# Nanobody edits against a response regulatory domain

The target is a response regulatory domain-containing protein from Alphaproteobacteria.

Target sequence: MTELCRVLYVDDDPDLRSMAELALGTVGGLAVTLCADGAQAPMLARVSQAQMVLLDVVMPGLDGPGTLAALRADDFTASLPVLFVTAKDTDAERAELLALGAVGVITKPLDLMGMAAQVKAIWAGLPGE

Starting nanobody, numbered sequentially along the chain: EVQLVESGGGTVQPGGSLRLSCEVSGTISSVLYMGWDRQAPGKQRELVATILGSGTIYYADSVKGRFAISRDKDKNTVYLEMNNLKPEDTAVYYCDVLYLDRDTRPFRESWGQGTQVTVSS

In silico complex, binder last:
Amino acid sequence: MTELCRVLYVDDDPDLRSMAELALGTVGGLAVTLCADGAQAPMLARVSQAQMVLLDVVMPGLDGPGTLAALRADDFTASLPVLFVTAKDTDAERAELLALGAVGVITKPLDLMGMAAQVKAIWAGLPGE
Amino acid sequence: EVQLVESGGGTVQPGGSLRLSCEVSGTISSVLYMGWDRQAPGKQRELVATILGSGTIYYADSVKGRFAISRDKDKNTVYLEMNNLKPEDTAVYYCDVLYLDRDTRPFRESWGQGTQVTVSS
């Protein structure tokens, strides 16, 4: 199976983008592409050759669910695994996000030391393609 | 549903220039990106150039400095200026648009039928 090397992180908050770069990139050893605007996510995922997208739920303009819909409409990103990142992790919210087609949910605040391992574990559990 | 009409292809000698255009017809509420892919015989389709709704532009490394993409928002048309053409640029070039279609589905991608560019050696 292909090892996880490249991820796209989508979040309108510059502090969270910086934290994700540190947690996934510096600590986790992943090549992280940062995306501030959900509308840019399909093209950024393609040009960076992202293998997985981490996607904030609440964003101005195109929010997380909307961004997922855009990714699914694009021929080159339609099958990318998506993890939602959310401040709320109730059973109801988790179920709703998974029903949209996400492969998992990550709860804020971002875990600097553990986030990359969590993401890699989810990746390793995905079906072969 | 929209329709994409590419034009401007043809045969040129190495070092020559062509200008591709792609006109988008139909109802579009907004564009996430417009751009060009190409596919040479026996090869996978590859990104050439794209312009996002924000105006941000991406080019494949192989065409950077030689090709220029632009958009006319009034006509919903995207252009690709192709300069210093090389035999390896020979391919079918496809126009691509990702957009919001308020009349049917929230997001759709549409591709043109393709226009042949041949750079003869």

All structures here are predicted, and every outcome is computed from the modelled interface rather than measured.

## Y33L

The Y33L mutant ranks far lower than the starting design. In CDR1, Y33 lies against target M43 and donates a hydrogen bond to target D74. Leucine is shorter and lacks both the ring and the hydroxyl, and the mutant cannot be placed reliably on the target. Either loss could matter, and the starting design remains the incumbent.

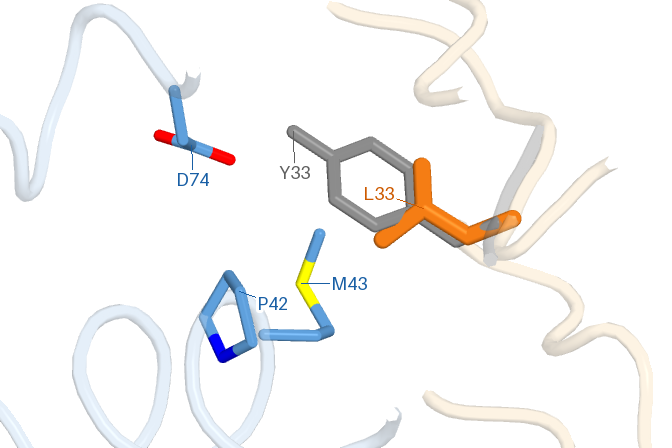
Y33L is laid onto the earlier pose near target P42, M43 and D74, with the old side chain gray, the new one orange and target residues blue. Here and below, any dashes link polar atoms that lie close in one sampled model; the text counts only contacts that most of the models share.

## F107I

Predicted affinity is higher with F107I. The CDR3 phenylalanine covers target L62, A69 and A70, whereas isoleucine gives up L62 and adds A73. Alanines leave a shallow, nonpolar helix surface, which a compact branched side chain may fit well. This mutant becomes the incumbent.

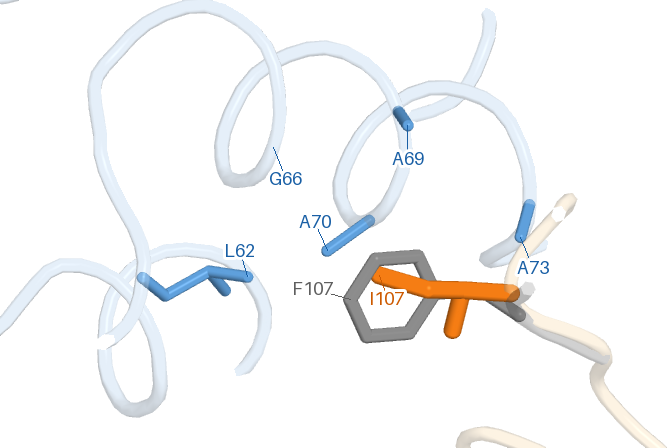
F107I is shown with target L62, G66, A69, A70 and A73.

## L98M

L98M is inferior to the incumbent by the score. L98 in CDR3 contacts target P42, A73 and D74, and methionine keeps these while reaching A70. Binder D96 also gains a salt bridge to target R46, and binder P106 meets target A69 and A70.

However, binder I107 loses target A70 and A73, and binder Y58 loses target M43. The longer methionine may displace its neighbour from the helix, costing more than the new contacts return. L98 stays.

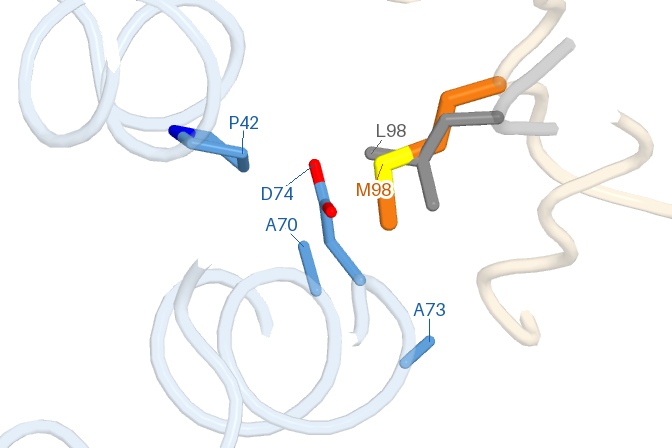
L98M is shown with target P42, A70, A73 and D74.

## L32D + I107H

The L32D + I107H mutant is expected to be a much weaker binder. In the incumbent, CDR1 residue L32 rests on target A39, and I107 on target A69, A70 and A73. Both edits put polar groups against methyl side chains that offer no hydrogen bonds in return. That could explain why no dependable complex emerges, but the two effects cannot be separated. Neither edit is kept.

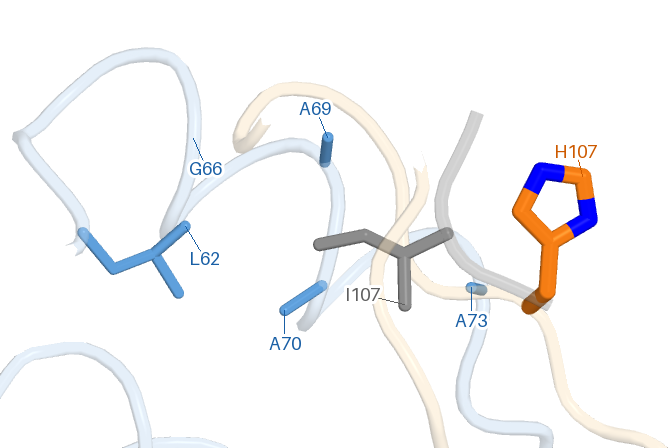
I107H is laid onto the earlier pose beside target L62, G66, A69, A70 and A73.

## E109Q

E109Q is superior by the score. The CDR3 glutamate sits close to target D74 and D75, two loop residues that share its negative charge. Glutamine has nearly the same shape, retains the hydrogen bond to the D75 backbone and lies against both aspartates. Relief of charge repulsion is the likely benefit. The incumbent now carries F107I + E109Q.

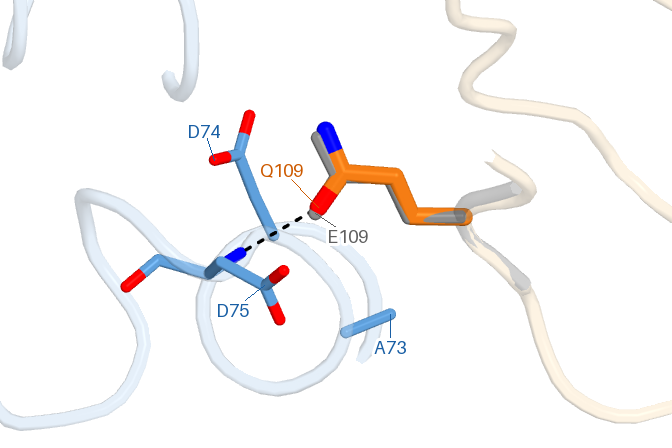
E109Q is shown with target A73, D74 and D75.

## Y58E

With Y58E, predicted affinity is far lower. The CDR2 tyrosine spans a hydrophobic helical patch formed by target M43, L44 and V47, of which glutamate reaches only M43. Binder Y33 and L47 also lose M43, while binder I107 trades target L62 for A69. Replacing a broad ring with a carboxylate appears to loosen the whole cluster around the methionine, and the edit is dropped.

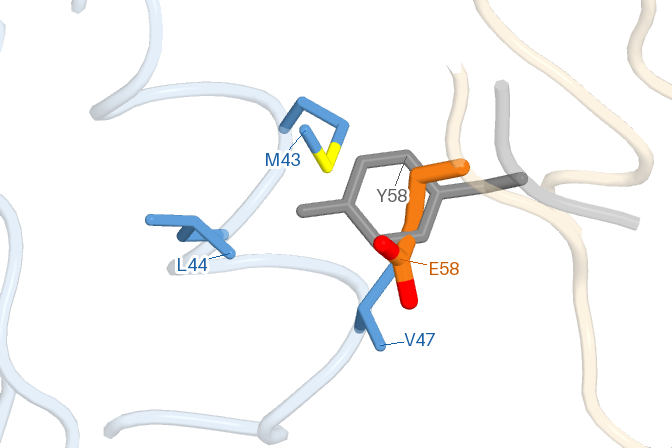
Y58E is shown with target M43, L44 and V47.

## P106Q + I107F

The P106Q + I107F mutant ranks higher than the incumbent. Neither proline nor glutamine at CDR3 position 106 makes a lasting contact with the target. At 107, the restored phenylalanine covers target L62, A69 and A70, where the incumbent's isoleucine covers L62, A70 and A73. Binder Y33 loses some packing against target D74, though their hydrogen bond remains.

These contacts do not explain the gain, particularly as isoleucine ranks above phenylalanine in the starting background. Removing proline might let the loop seat the ring differently, but no mutant tests P106Q alone. Both edits are carried forward, along with E109Q.

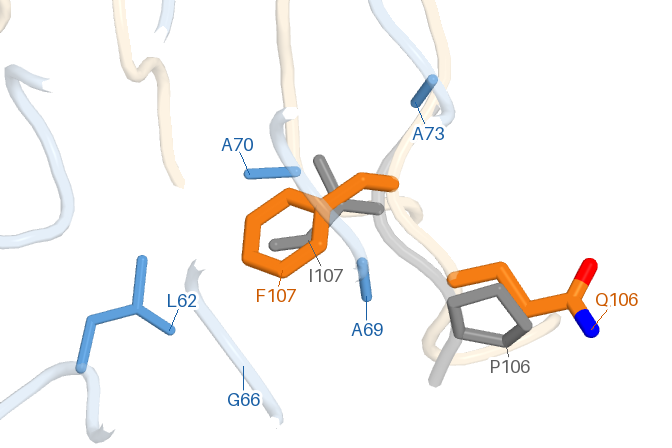
P106Q + I107F is shown with target L62, G66, A69, A70 and A73.

## Y33R + Q109K

Y33R + Q109K is far inferior by the score. The edits replace Y33, which contacts target M43 and D74, and Q109, which lies along target D74 and D75. Positive charges might seem suited to these aspartates, yet the prediction settles on no clear binding arrangement. Loss of the tyrosine could be enough, as with Y33L, so the effect of lysine remains unknown. The incumbent stands.

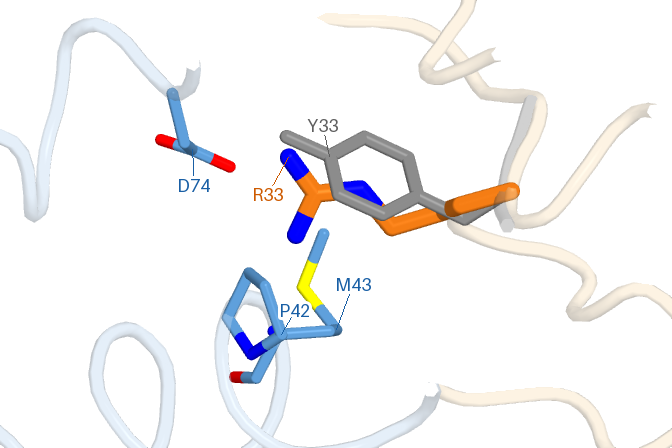
Y33R is laid onto the earlier pose near target P42, M43 and D74.

## Y58F

Y58F leaves predicted affinity about the same. The incumbent's tyrosine contacts target M43 and L44, and phenylalanine retains both and adds V47. The hydroxyl thus seems dispensable, with the ring supplying what this nonpolar patch needs. With no clear gain, Y58 is retained.

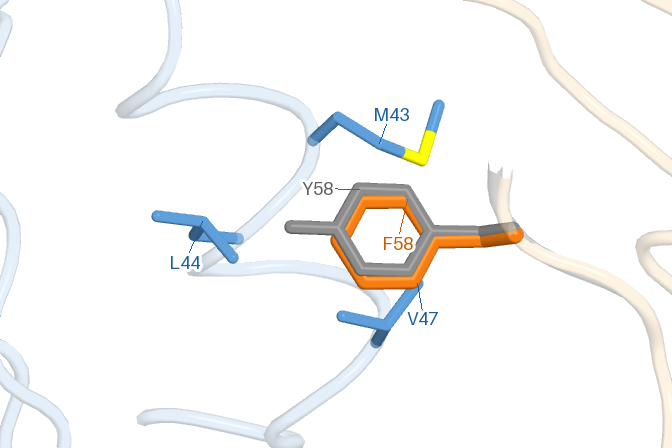
Y58F is shown with target M43, L44 and V47.

## Y33N + Y58F

The Y33N + Y58F mutant ranks far lower. N33 only grazes target M43 and makes no hydrogen bond to target D74, while F58 contacts target V47 in place of M43 and L44. Because Y58F alone is neutral in the same incumbent, Y33N is the probable cause. Asparagine can donate a hydrogen bond, but it seems too short to serve both of the tyrosine's partners. The pair is discarded.

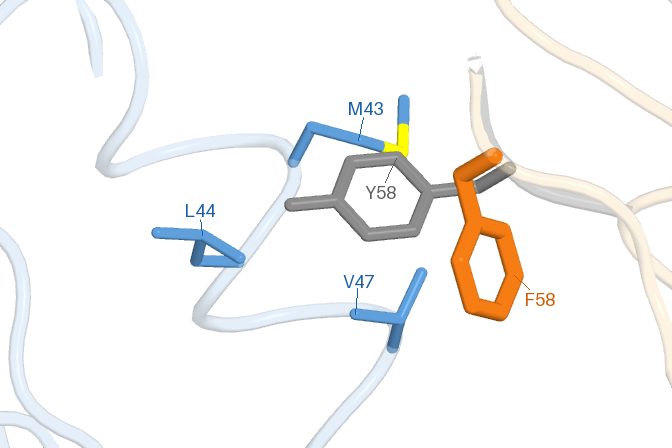
Y58F, in the double mutant, is shown with target M43, L44 and V47.

## F107W

F107W is expected to give a weaker binder. Tryptophan covers the same target residues as phenylalanine: L62, A69 and A70. Elsewhere, binder L32 gains target P42, but binder S54 loses its hydrogen bond to target Q40, and binder Q109 loses packing against target D75. The larger ring may shift the nanobody without finding any new partner of its own. F107 stays.

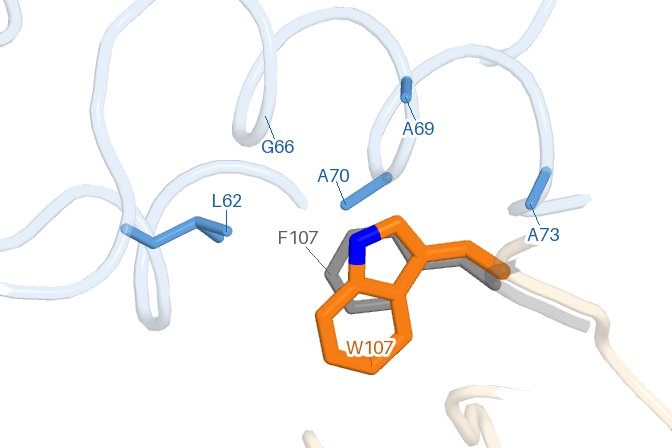
F107W is shown with target L62, G66, A69, A70 and A73.

## T50D + Y58G

Predicted affinity falls sharply with T50D + Y58G. Both CDR2 residues contact target M43 in the incumbent, and Y58 also covers target L44. Aspartate brings a charge to this hydrophobic site, while glycine removes the ring altogether. Either could account for the absence of a trustworthy modelled complex, and neither is carried forward.

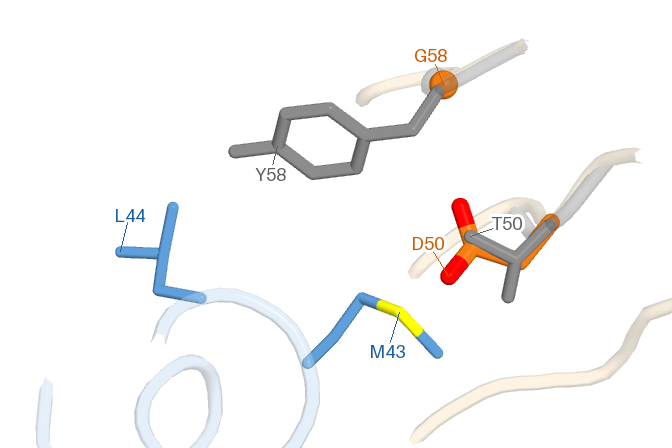
T50D + Y58G is laid onto the earlier pose beside target M43 and L44.

## S54K

The S54K mutant ranks about level with the incumbent. In CDR2, serine forms a hydrogen bond with target Q40, whereas the longer lysine forms a salt bridge with target D37. One polar contact may replace another of similar value, or neither may contribute much. The incumbent is unchanged.

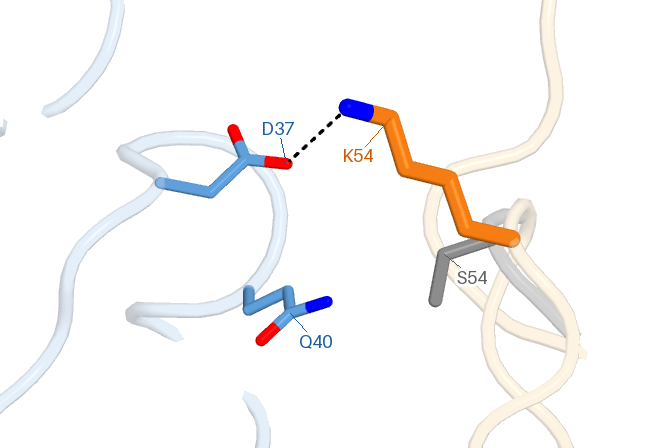
S54K is shown with target D37 and Q40.

## Y33R + T50P

Y33R + T50P is expected to be a far weaker binder. Y33 and T50 both contact target M43, and the tyrosine also bonds to target D74. Arginine substitutes a flexible, charged chain for the ring, and proline may distort the CDR2 strand. The mutant has no well-defined placement on the target and is not kept. The result agrees with the other Y33 replacements, but leaves the cost of T50P unresolved.

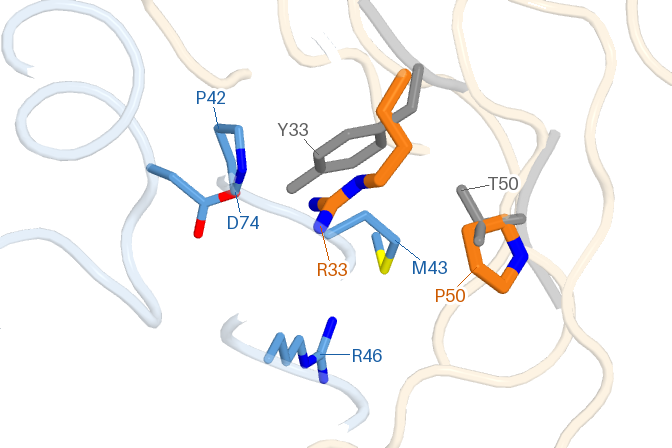
Y33R + T50P is laid onto the earlier pose near target P42, M43, R46 and D74.

## S54P

S54P is roughly equivalent by the score. Proline cannot make the serine's hydrogen bond to target Q40 and only brushes that residue. Together with S54K, this suggests that the bond contributes little. The incumbent keeps S54.

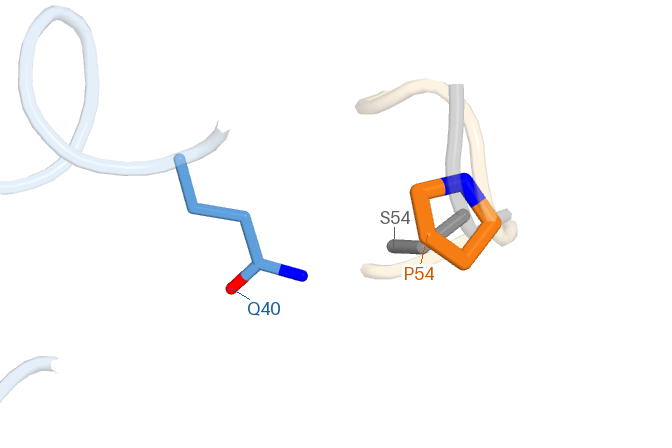
S54P is shown with target Q40.

## The best design and what the predictions favor

The best design is the incumbent established by P106Q + I107F. With position 107 back to phenylalanine, it differs from the start only by P106Q + E109Q. It ranks far higher than the start, and its interface is predicted with confidence.

Final sequence: EVQLVESGGGTVQPGGSLRLSCEVSGTISSVLYMGWDRQAPGKQRELVATILGSGTIYYADSVKGRFAISRDKDKNTVYLEMNNLKPEDTAVYYCDVLYLDRDTRQFRQSWGQGTQVTVSS

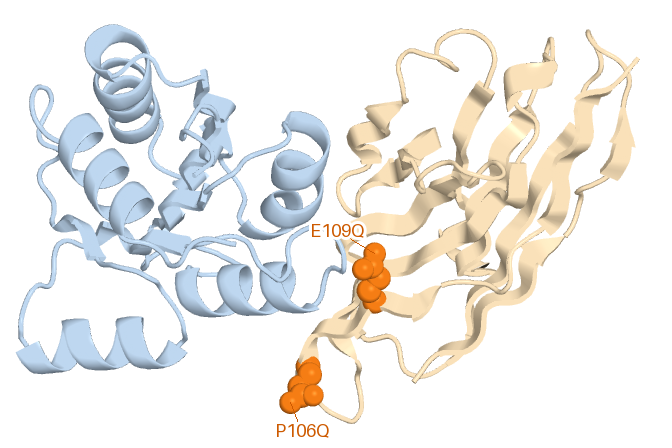
The whole final complex is shown with the target pale blue, the binder pale orange and side chains that differ from the start as orange spheres.

The predictions favor a hydrophobic cluster around target M43, formed by binder Y33, L47, T50, L52 and Y58. Tyrosine is preferred at 33, where it also reaches target D74, and every mutant replacing it ranks far lower. At 58, either tyrosine or phenylalanine serves, whereas glutamate is strongly disfavored.

Against the target helix bearing A69, A70 and A73, the predictions favor nonpolar side chains of moderate size: leucine at binder 98, and isoleucine or phenylalanine at 107, depending on the background. Beside target D74 and D75, neutral glutamine at binder 109 is preferred to glutamate. Binder 54 tolerates quite different side chains. The salt bridge from binder D37 to target R46 and the contacts of binder W111 with target D75 and F76 persist, but are untested.

The changes to avoid, by these predictions, are loss of Y33, charge on the hydrophobic patches, an acidic residue facing the target's aspartate pair, and extra length or bulk at binder 98 or 107.